# Tuning a helical minibinder against steroid delta-isomerase

A tyrosine stood out from the beta sheet of steroid delta-isomerase, an enzyme from Pseudomonadota, and the starting 70-residue minibinder laid two helices around it. Beside it ran a stretch of aliphatic side chains, bordered by histidines and charged residues.

Target sequence: MRVEAEQLEAKGVAAQQIVQTQLDAYNSKDVVAWLATYADDAAQYSLEGEIIARDKAQMAANMVSRFAEPDLHATLLSRHSYDNVVIDHERVTRNFPEGPGTIEMLCIYLIEQGLIARASFKLFNKRFTPR

Starting binder: MRKFSEDRAAAILRKMLEDLQDLASEEDLEEIFEYIRSFSKSLSPSLKRRMREVFDEVLAEKRRKRRRRQ

This is the structural model for those sequences.
């Protein structure tokens, strides 16, 4: 079986659309819409392999806390896809316990059957707003 | 269509990896590459070999840039 570039591009467009739906829900702080982009058995990981959220119940709990942050906003800096895998580079404005700031993320999403089946994240360039 | 389709698929991968090479460490790029290979079910053996070649070339270029800066 062979993969054609046209098939890769079409699957990539469809996959990017579901990831954009998740980002829009995140920036609207809409936990229900955000969760709806994930498959029933999805989980979230660090890129290094640590479990961040083992199921959608844990995802929901984490996002209720995250969406309470008054300055929360994820800015998409770049997006790539290959087949059913999407890779976003984001800068996220956060209200950290230490104070307000930003952090950058590489977000890797596997899309299956129109939903996010698993997601992996790498965080870097954490910066605090000067006092 | 066979060779042309694989050449274009490899070019898509190269562009993506080249755009990511300044953001990601070598270890992160390896994880991303293996993620794509593991989850892209429709890859022919010849495309898989070509993807490995593309990855190795991008990684080699990243290593050359690092050495020149040192």

All structures and binding effects described here came from prediction, with none measured at the bench.

The binder's first helix ran past target Tyr82 toward His80, Ile87 and His89, while its second covered target Val85, Ile108 and Leu110. Each design was made from the current lead and compared with it. Swaps always refer to the binder.

## M16I/S46I

Binder Met16 lay against target His80, Tyr82 and Ile87, while Ser46 only grazed target Arg2. This design underperformed badly in silico. Ile16 kept His80 and Ile87 but missed Tyr82, and Ile46 found no steady partner. The whole binder shifted, loosening the start of its first helix, and either swap could have been responsible.

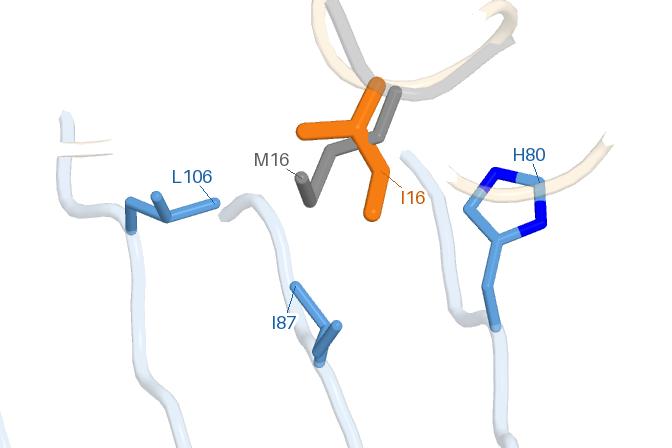
M16I near target His80, Ile87 and Leu106, with the old binder laid onto the new pose; the old side chain is gray, the new one orange and target residues blue. Each close-up shows one of several predicted models, with close polar atoms joined by dashes; only those that persist from model to model count as bonds in the text.

## D19S/I36F

Binder Asp19 hydrogen-bonded to target His80, and Ile36 rested on target Tyr82 and Val85. The pair came out far behind in the prediction. With no reliable placement of the binder, there were no contacts to read. A phenyl ring may have been too bulky beside Tyr82, though shortening Asp19 could also have mattered.

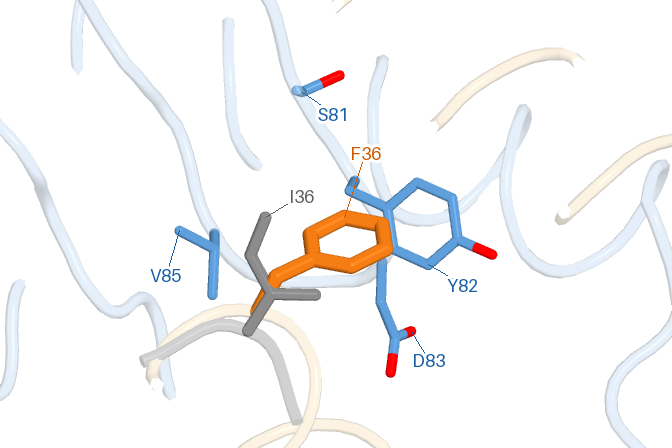
I36F near target Tyr82, Asp83 and Val85, with the variant laid onto the earlier design's pose.

## E18R/Y35F

Binder Glu18 had no steady partner, whereas Tyr35 sat among target Val85, Ile108, Leu110 and Arg118. The design outperformed the start in silico and became the current lead. Phe35 kept those neighbors and added Tyr109, while Arg18 stayed off the target. Removing a hydroxyl plausibly suited this largely nonpolar patch, although a contribution from Arg18 could not be excluded.

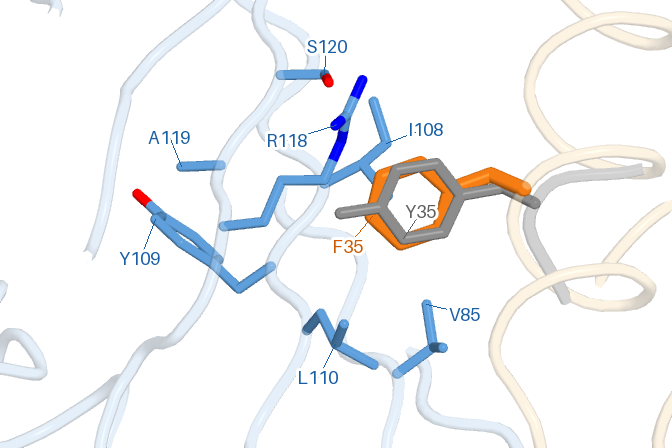
Y35F among target Val85, Ile108, Tyr109, Leu110 and Arg118.

## E31W/F35V

Binder Glu31 leaned on target Leu47, one helical turn from Phe35 in its patch around Ile108. The prediction put this design far behind. Trp31 touched both Leu47 and Glu48, but Val35 retained only Ile108. Valine was probably too short to span the surface the ring had covered.

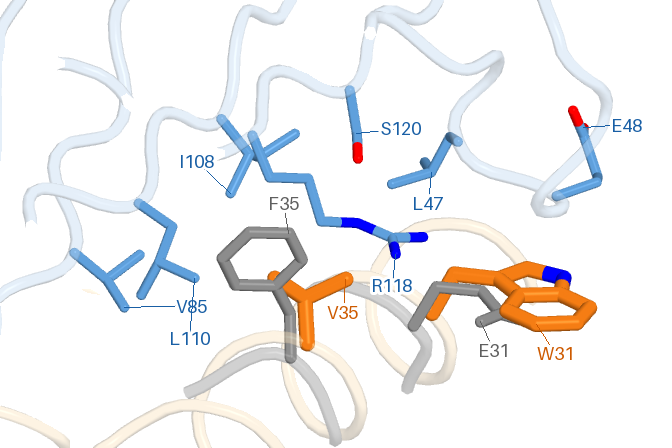
F35V and E31W with target Leu47, Glu48, Val85, Ile108 and Leu110.

## S5A/F35Y/S40A

Binder Ser5 brushed the target's N-terminal helix, Phe35 occupied the Ile108 patch, and Ser40 hydrogen-bonded to target Asp83. Together the swaps underperformed in silico. Ala5 made little contact, and Ala40 traded Asp83 for Tyr82. Tyr35 hydrogen-bonded to the backbone of Leu110 and Arg118 but lost Tyr109. Those bonds may not have repaid the cost of burying a hydroxyl, consistent with the earlier gain when it was removed.

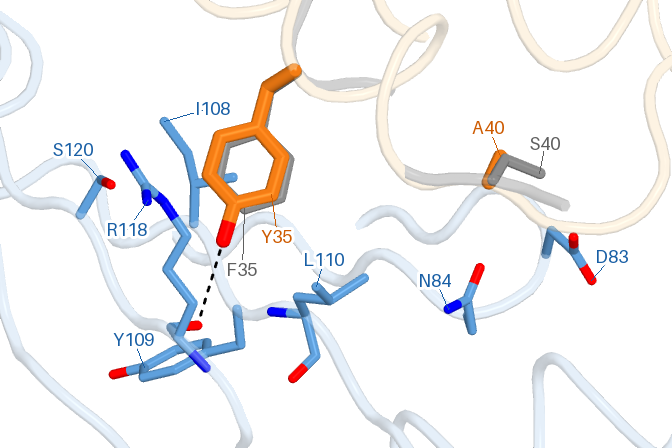
F35Y and S40A with target Asp83, Ile108, Leu110 and Arg118.

## F35I/S40Y/M51Y

Binder Phe35 covered the Ile108 patch, Ser40 met target Asp83, and Met51 reached Tyr82 from the third helix. The design fell far behind in the prediction and had no dependable pose. Losing the ring at 35 was a reasonable suspect, but so was crowding from two new tyrosines.

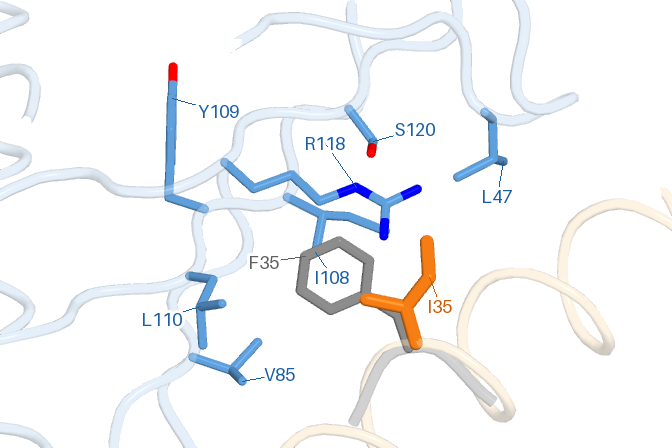
F35I with target Val85, Ile108, Leu110 and Arg118.

## L20Q/L23H

Binder Leu20 and Leu23, near the end of the first helix, contacted target Ile87 and His89, respectively. In silico, the replacements underperformed by a wide margin. Gln20 left Ile87 for Leu106, and His23 touched His89, Leu106 and Phe124. Contact was not lacking, so the likelier problem was placing polar groups against a mostly hydrophobic surface.

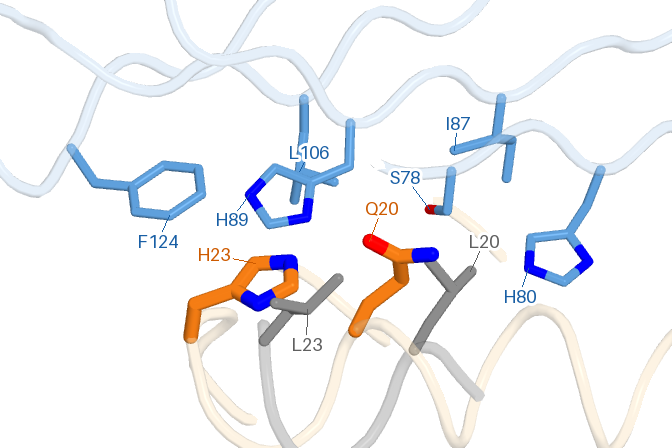
L23H and L20Q with target Ile87, His89, Leu106 and Phe124.

## F4E/R8F/E31L

Binder Phe4 had no steady partner, Arg8 touched target Ala5 and formed a salt bridge with Glu9, and Glu31 lay on target Leu47. This combination came out ahead in the prediction and became the current lead. Glu4 grazed Met1, Phe8 kept Ala5 without the salt bridge, and Leu31 stayed on Leu47. Leucine seemed a better match there than a carboxylate, especially with target Glu48 next door, but the gain belonged to the three swaps jointly.

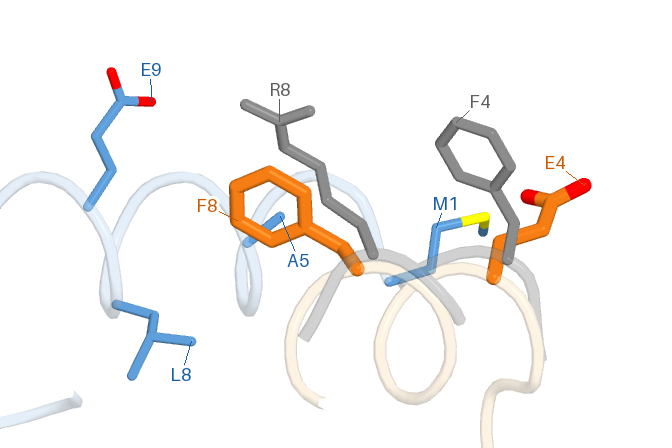
R8F and F4E with target Met1, Ala5, Leu8 and Glu9.

## L13Q/I36V/S40K

Binder Leu13 and Ile36 met target Tyr82 from different helices, and Ser40 lay against Asp83. The design underperformed severely in silico, with no trustworthy pose. Making one neighbor of Tyr82 polar and shrinking another may have undone the packing around its ring; the effect of Lys40 could not be separated.

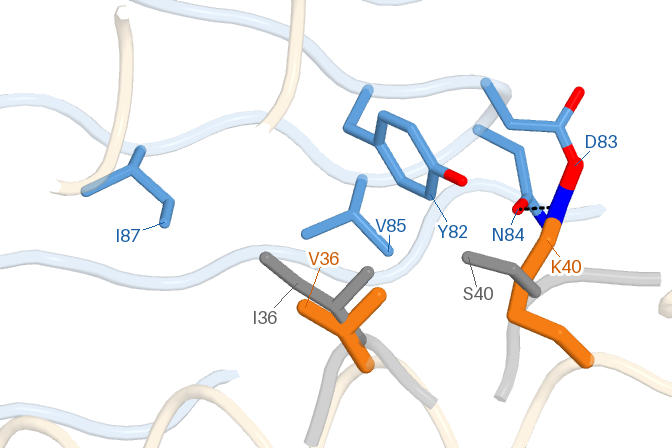
S40K and I36V with target Tyr82, Asp83 and Val85.

## L20Y/L23I

Binder Leu20 again started on target Ile87, and Leu23 on His89. These swaps came out behind in the prediction. Tyr20 spread over His80, Ile87 and Leu106 and hydrogen-bonded to the Ile87 backbone, while Ile23 added Phe124. Meanwhile binder Ile36 lost Val85, hinting that extra bulk here disturbed the seating of the second helix.

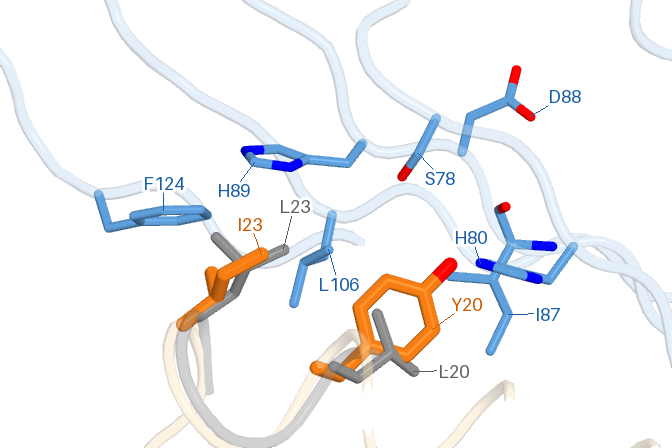
L20Y and L23I with target His80, Ile87, His89, Leu106 and Phe124.

## S5A/F8R/S40A

Binder Ser5 hydrogen-bonded to target Glu4, Phe8 rested on Ala5, and Ser40 touched Asp83. The prediction was about level with the current lead, which was kept. Ala5 of the binder lost contact, Arg8 made very little, and Ala40 turned to Tyr82. Barring compensation, none of these positions was critical, which strengthened the case against Tyr35 in S5A/F35Y/S40A.

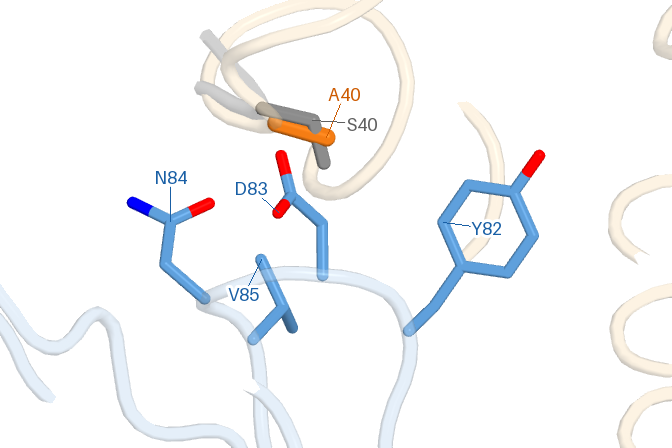
S40A beside target Tyr82 and Asp83.

## R2I/S40T

Binder Arg2 skimmed target Glu4, and Ser40 sat against Asp83. The design tied with the current lead in silico and was not carried forward. Ile2 had no steady contact, while Thr40 kept Asp83 and added Tyr82. This loop position apparently accepted small side chains without much preference among them.

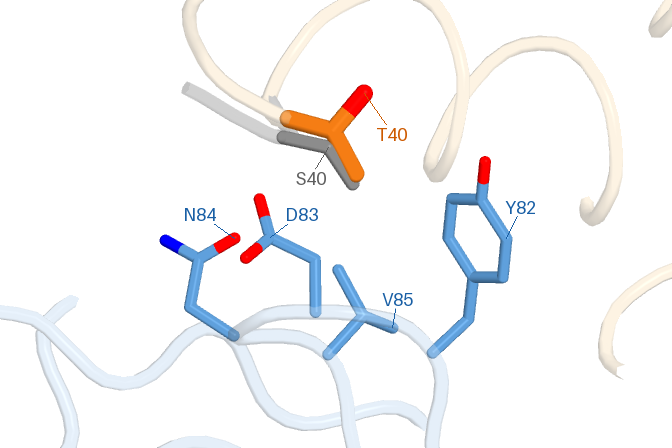
S40T beside target Tyr82 and Asp83.

## D28L/F35R

Binder Asp28 touched target Leu47 and formed a salt bridge with Lys122, though it sat close to the like-charged Glu48. Phe35 stretched from target Val85 to Ser120. The pair came out far behind in the prediction. Leu28 contacted Leu106 and Lys122, and Arg35 hydrogen-bonded to Ser120 and the Leu47 backbone, abandoning Val85, Leu110 and Arg118. Polar bonds at the rim were probably a poor substitute for a ring over the patch.

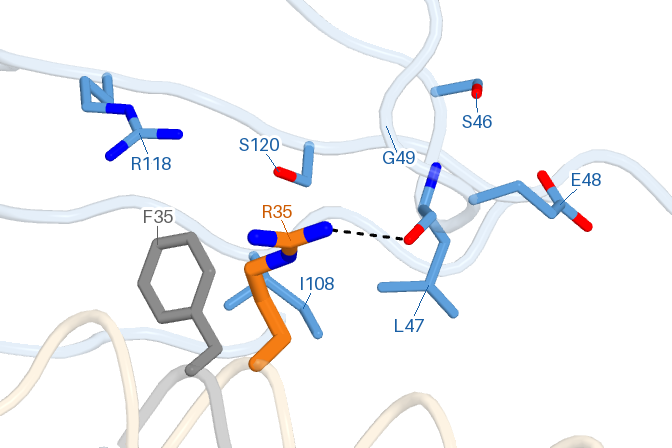
F35R with target Leu47, Ile108, Arg118 and Ser120.

## D19S/A24L

Binder Asp19 both lay against and hydrogen-bonded to target His80, while Ala24 only just reached Leu106. This design underperformed in silico. Ser19 preserved the hydrogen bond but not the packing, and Leu24 settled on Leu106. Binder Phe35 also lost Tyr109 and Ser120, so the cost may have come from poorer contact with His80 or a nudge to the second helix.

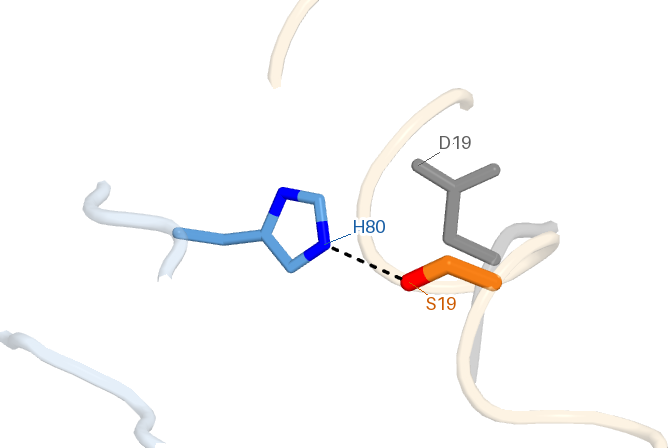
D19S beside target His80.

## L23Q/K41Q

Binder Leu23 touched target His89, and Lys41 made a salt bridge with target Glu112 and a backbone hydrogen bond to Asp83. The prediction placed the two glutamines behind. Gln23 stayed on His89, and Gln41 kept the Asp83 bond and added bonds to Lys11 and Asn84, but the salt bridge was gone. That loss, or the added polarity at 23, could have outweighed the new bonds.

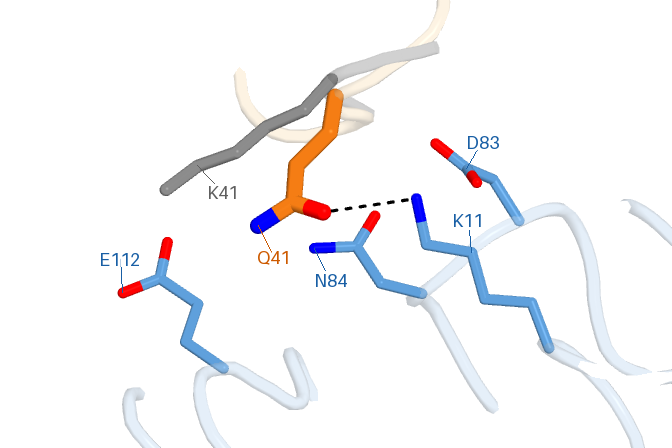
K41Q with target Lys11, Asp83, Asn84 and Glu112.

## A9M/D28S

Binder Ala9 touched target Tyr82, and Asp28 lay between target Lys122 and Glu48, next to Leu47. The design outperformed the current lead in silico and replaced it. Met9 reached Leu8, Tyr82 and Asp83 and restored a backbone hydrogen bond to Tyr82, while Ser28 only grazed Leu47 and Lys122. Methionine likely filled space beside the tyrosine, and serine may have relieved repulsion from Glu48 at the price of a salt bridge. Neither was tested alone.

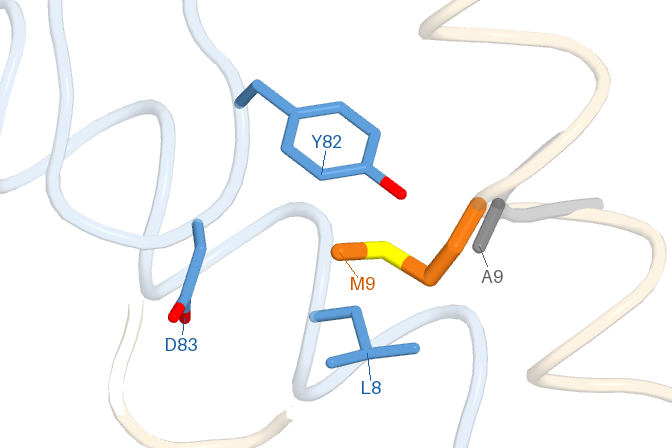
A9M with target Leu8, Tyr82 and Asp83.

## M16T/F39N/S40A

Binder Met16 spanned target His80, Ser81, Tyr82 and Ile87, Phe39 covered Leu110 and Arg118, and Ser40 touched Asp83. The design came out about even in the prediction, leaving the current lead in place. Thr16 kept only His80, Asn39 kept only Leu110, and Ala40 added Tyr82. The contacts did not readily explain why so much lost packing was tolerated.

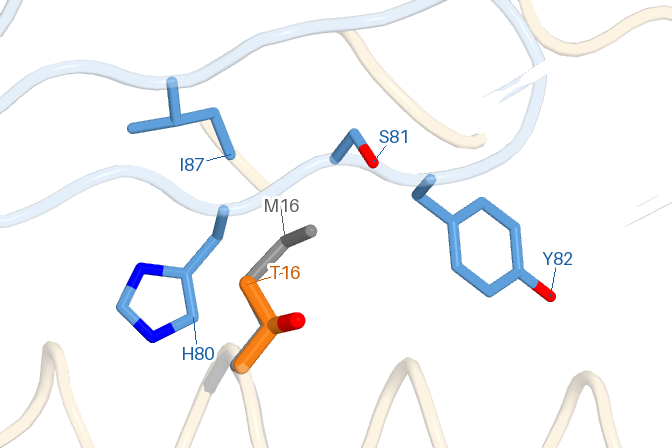
M16T with target His80, Ser81, Tyr82 and Ile87.

## M9I/F35M

Binder Met9 lay among target Leu8, Tyr82 and Asp83, and Phe35 filled the Ile108 patch. The pair underperformed heavily in silico. Ile9 lost Asp83 and the backbone bond to Tyr82. Met35 kept Ile108 and Ser120 and touched Leu47, but left Val85, Tyr109, Leu110 and Arg118. Hydrophobicity alone appeared insufficient at 35, although both swaps gave up contacts.

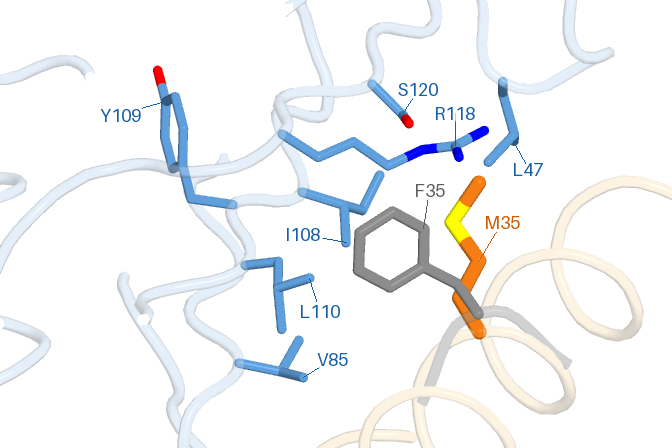
F35M with target Leu47, Val85, Ile108, Leu110 and Ser120.

## M16T/R37F/F39N

Binder Met16 bridged target His80, Tyr82 and Ile87, Arg37 had no steady partner, and Phe39 lay on Leu110 and Arg118. This design came out behind in the prediction. Thr16 and Asn39 shed the same contacts as before, Phe37 stayed off the target, and binder Met9 and Ser42 lost their backbone bonds to Tyr82 and Asp83. Comparison with M16T/F39N/S40A suggested that Phe37 hurt indirectly, or that Ala40 had been compensating.

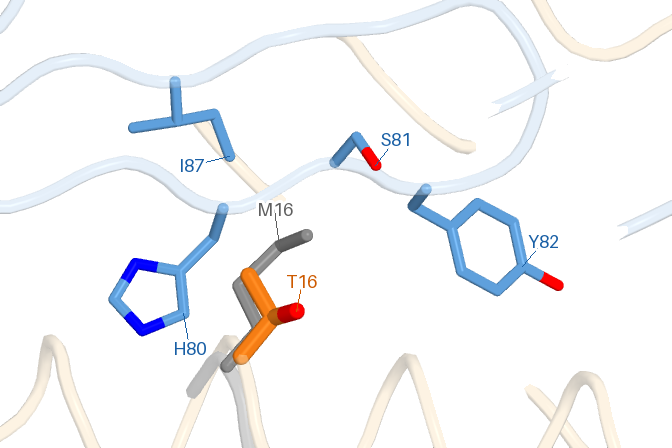
M16T with target His80, Ser81, Tyr82 and Ile87.

## F4E/R8F/A9M/E18R/D28S/E31L/Y35F together

The best design overall was the one made by A9M/D28S, which also carried E18R/Y35F and F4E/R8F/E31L. It far outperformed the starting binder in silico, and its interface was predicted with confidence.

Final binder: MRKESEDFMAAILRKMLRDLQDLASEESLELIFEFIRSFSKSLSPSLKRRMREVFDEVLAEKRRKRRRRQ

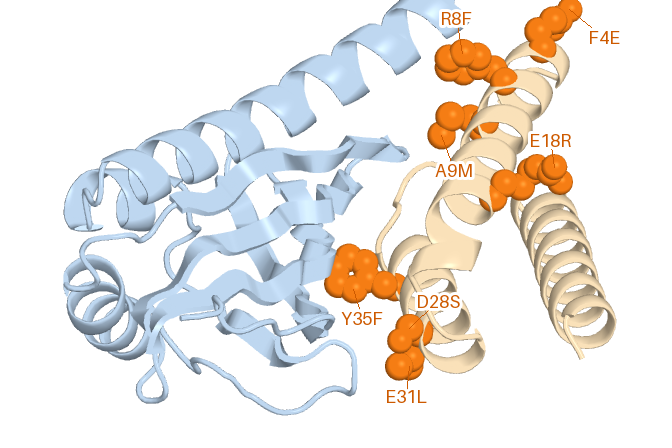
The final complex, with the target in pale blue, the binder in pale orange and side chains that differ from the start as orange spheres.

The predictions favored a phenylalanine at binder position 35, lying across target Val85, Ile108, Leu110 and Arg118. Tyrosine was the nearest alternative, and every design with a nonaromatic residue there fell far behind, though always alongside other swaps. They also favored surrounding target Tyr82 with nonpolar side chains from binder Met9, Ile12, Leu13, Ile36 and Met51.

Farther along the sheet, the favored binder residues were Asp19 at target His80 and leucines at 20 and 23 against Ile87 and His89. At the edges, Leu31 on target Leu47, a small neutral residue at 28, and Lys41 opposite Glu112 belonged to the best combination. Position 40 accepted serine, alanine or threonine, while Met16 and Phe39 proved replaceable in one setting.

The predictions argued against polar replacements for the leucines at 13, 20 and 23, against extra bulk at 20, 36 or 40, and against trading nonpolar fit for added hydrogen bonds. Above all, they favored a well-enclosed Tyr82 and a flat, nonpolar ring on the patch beside it.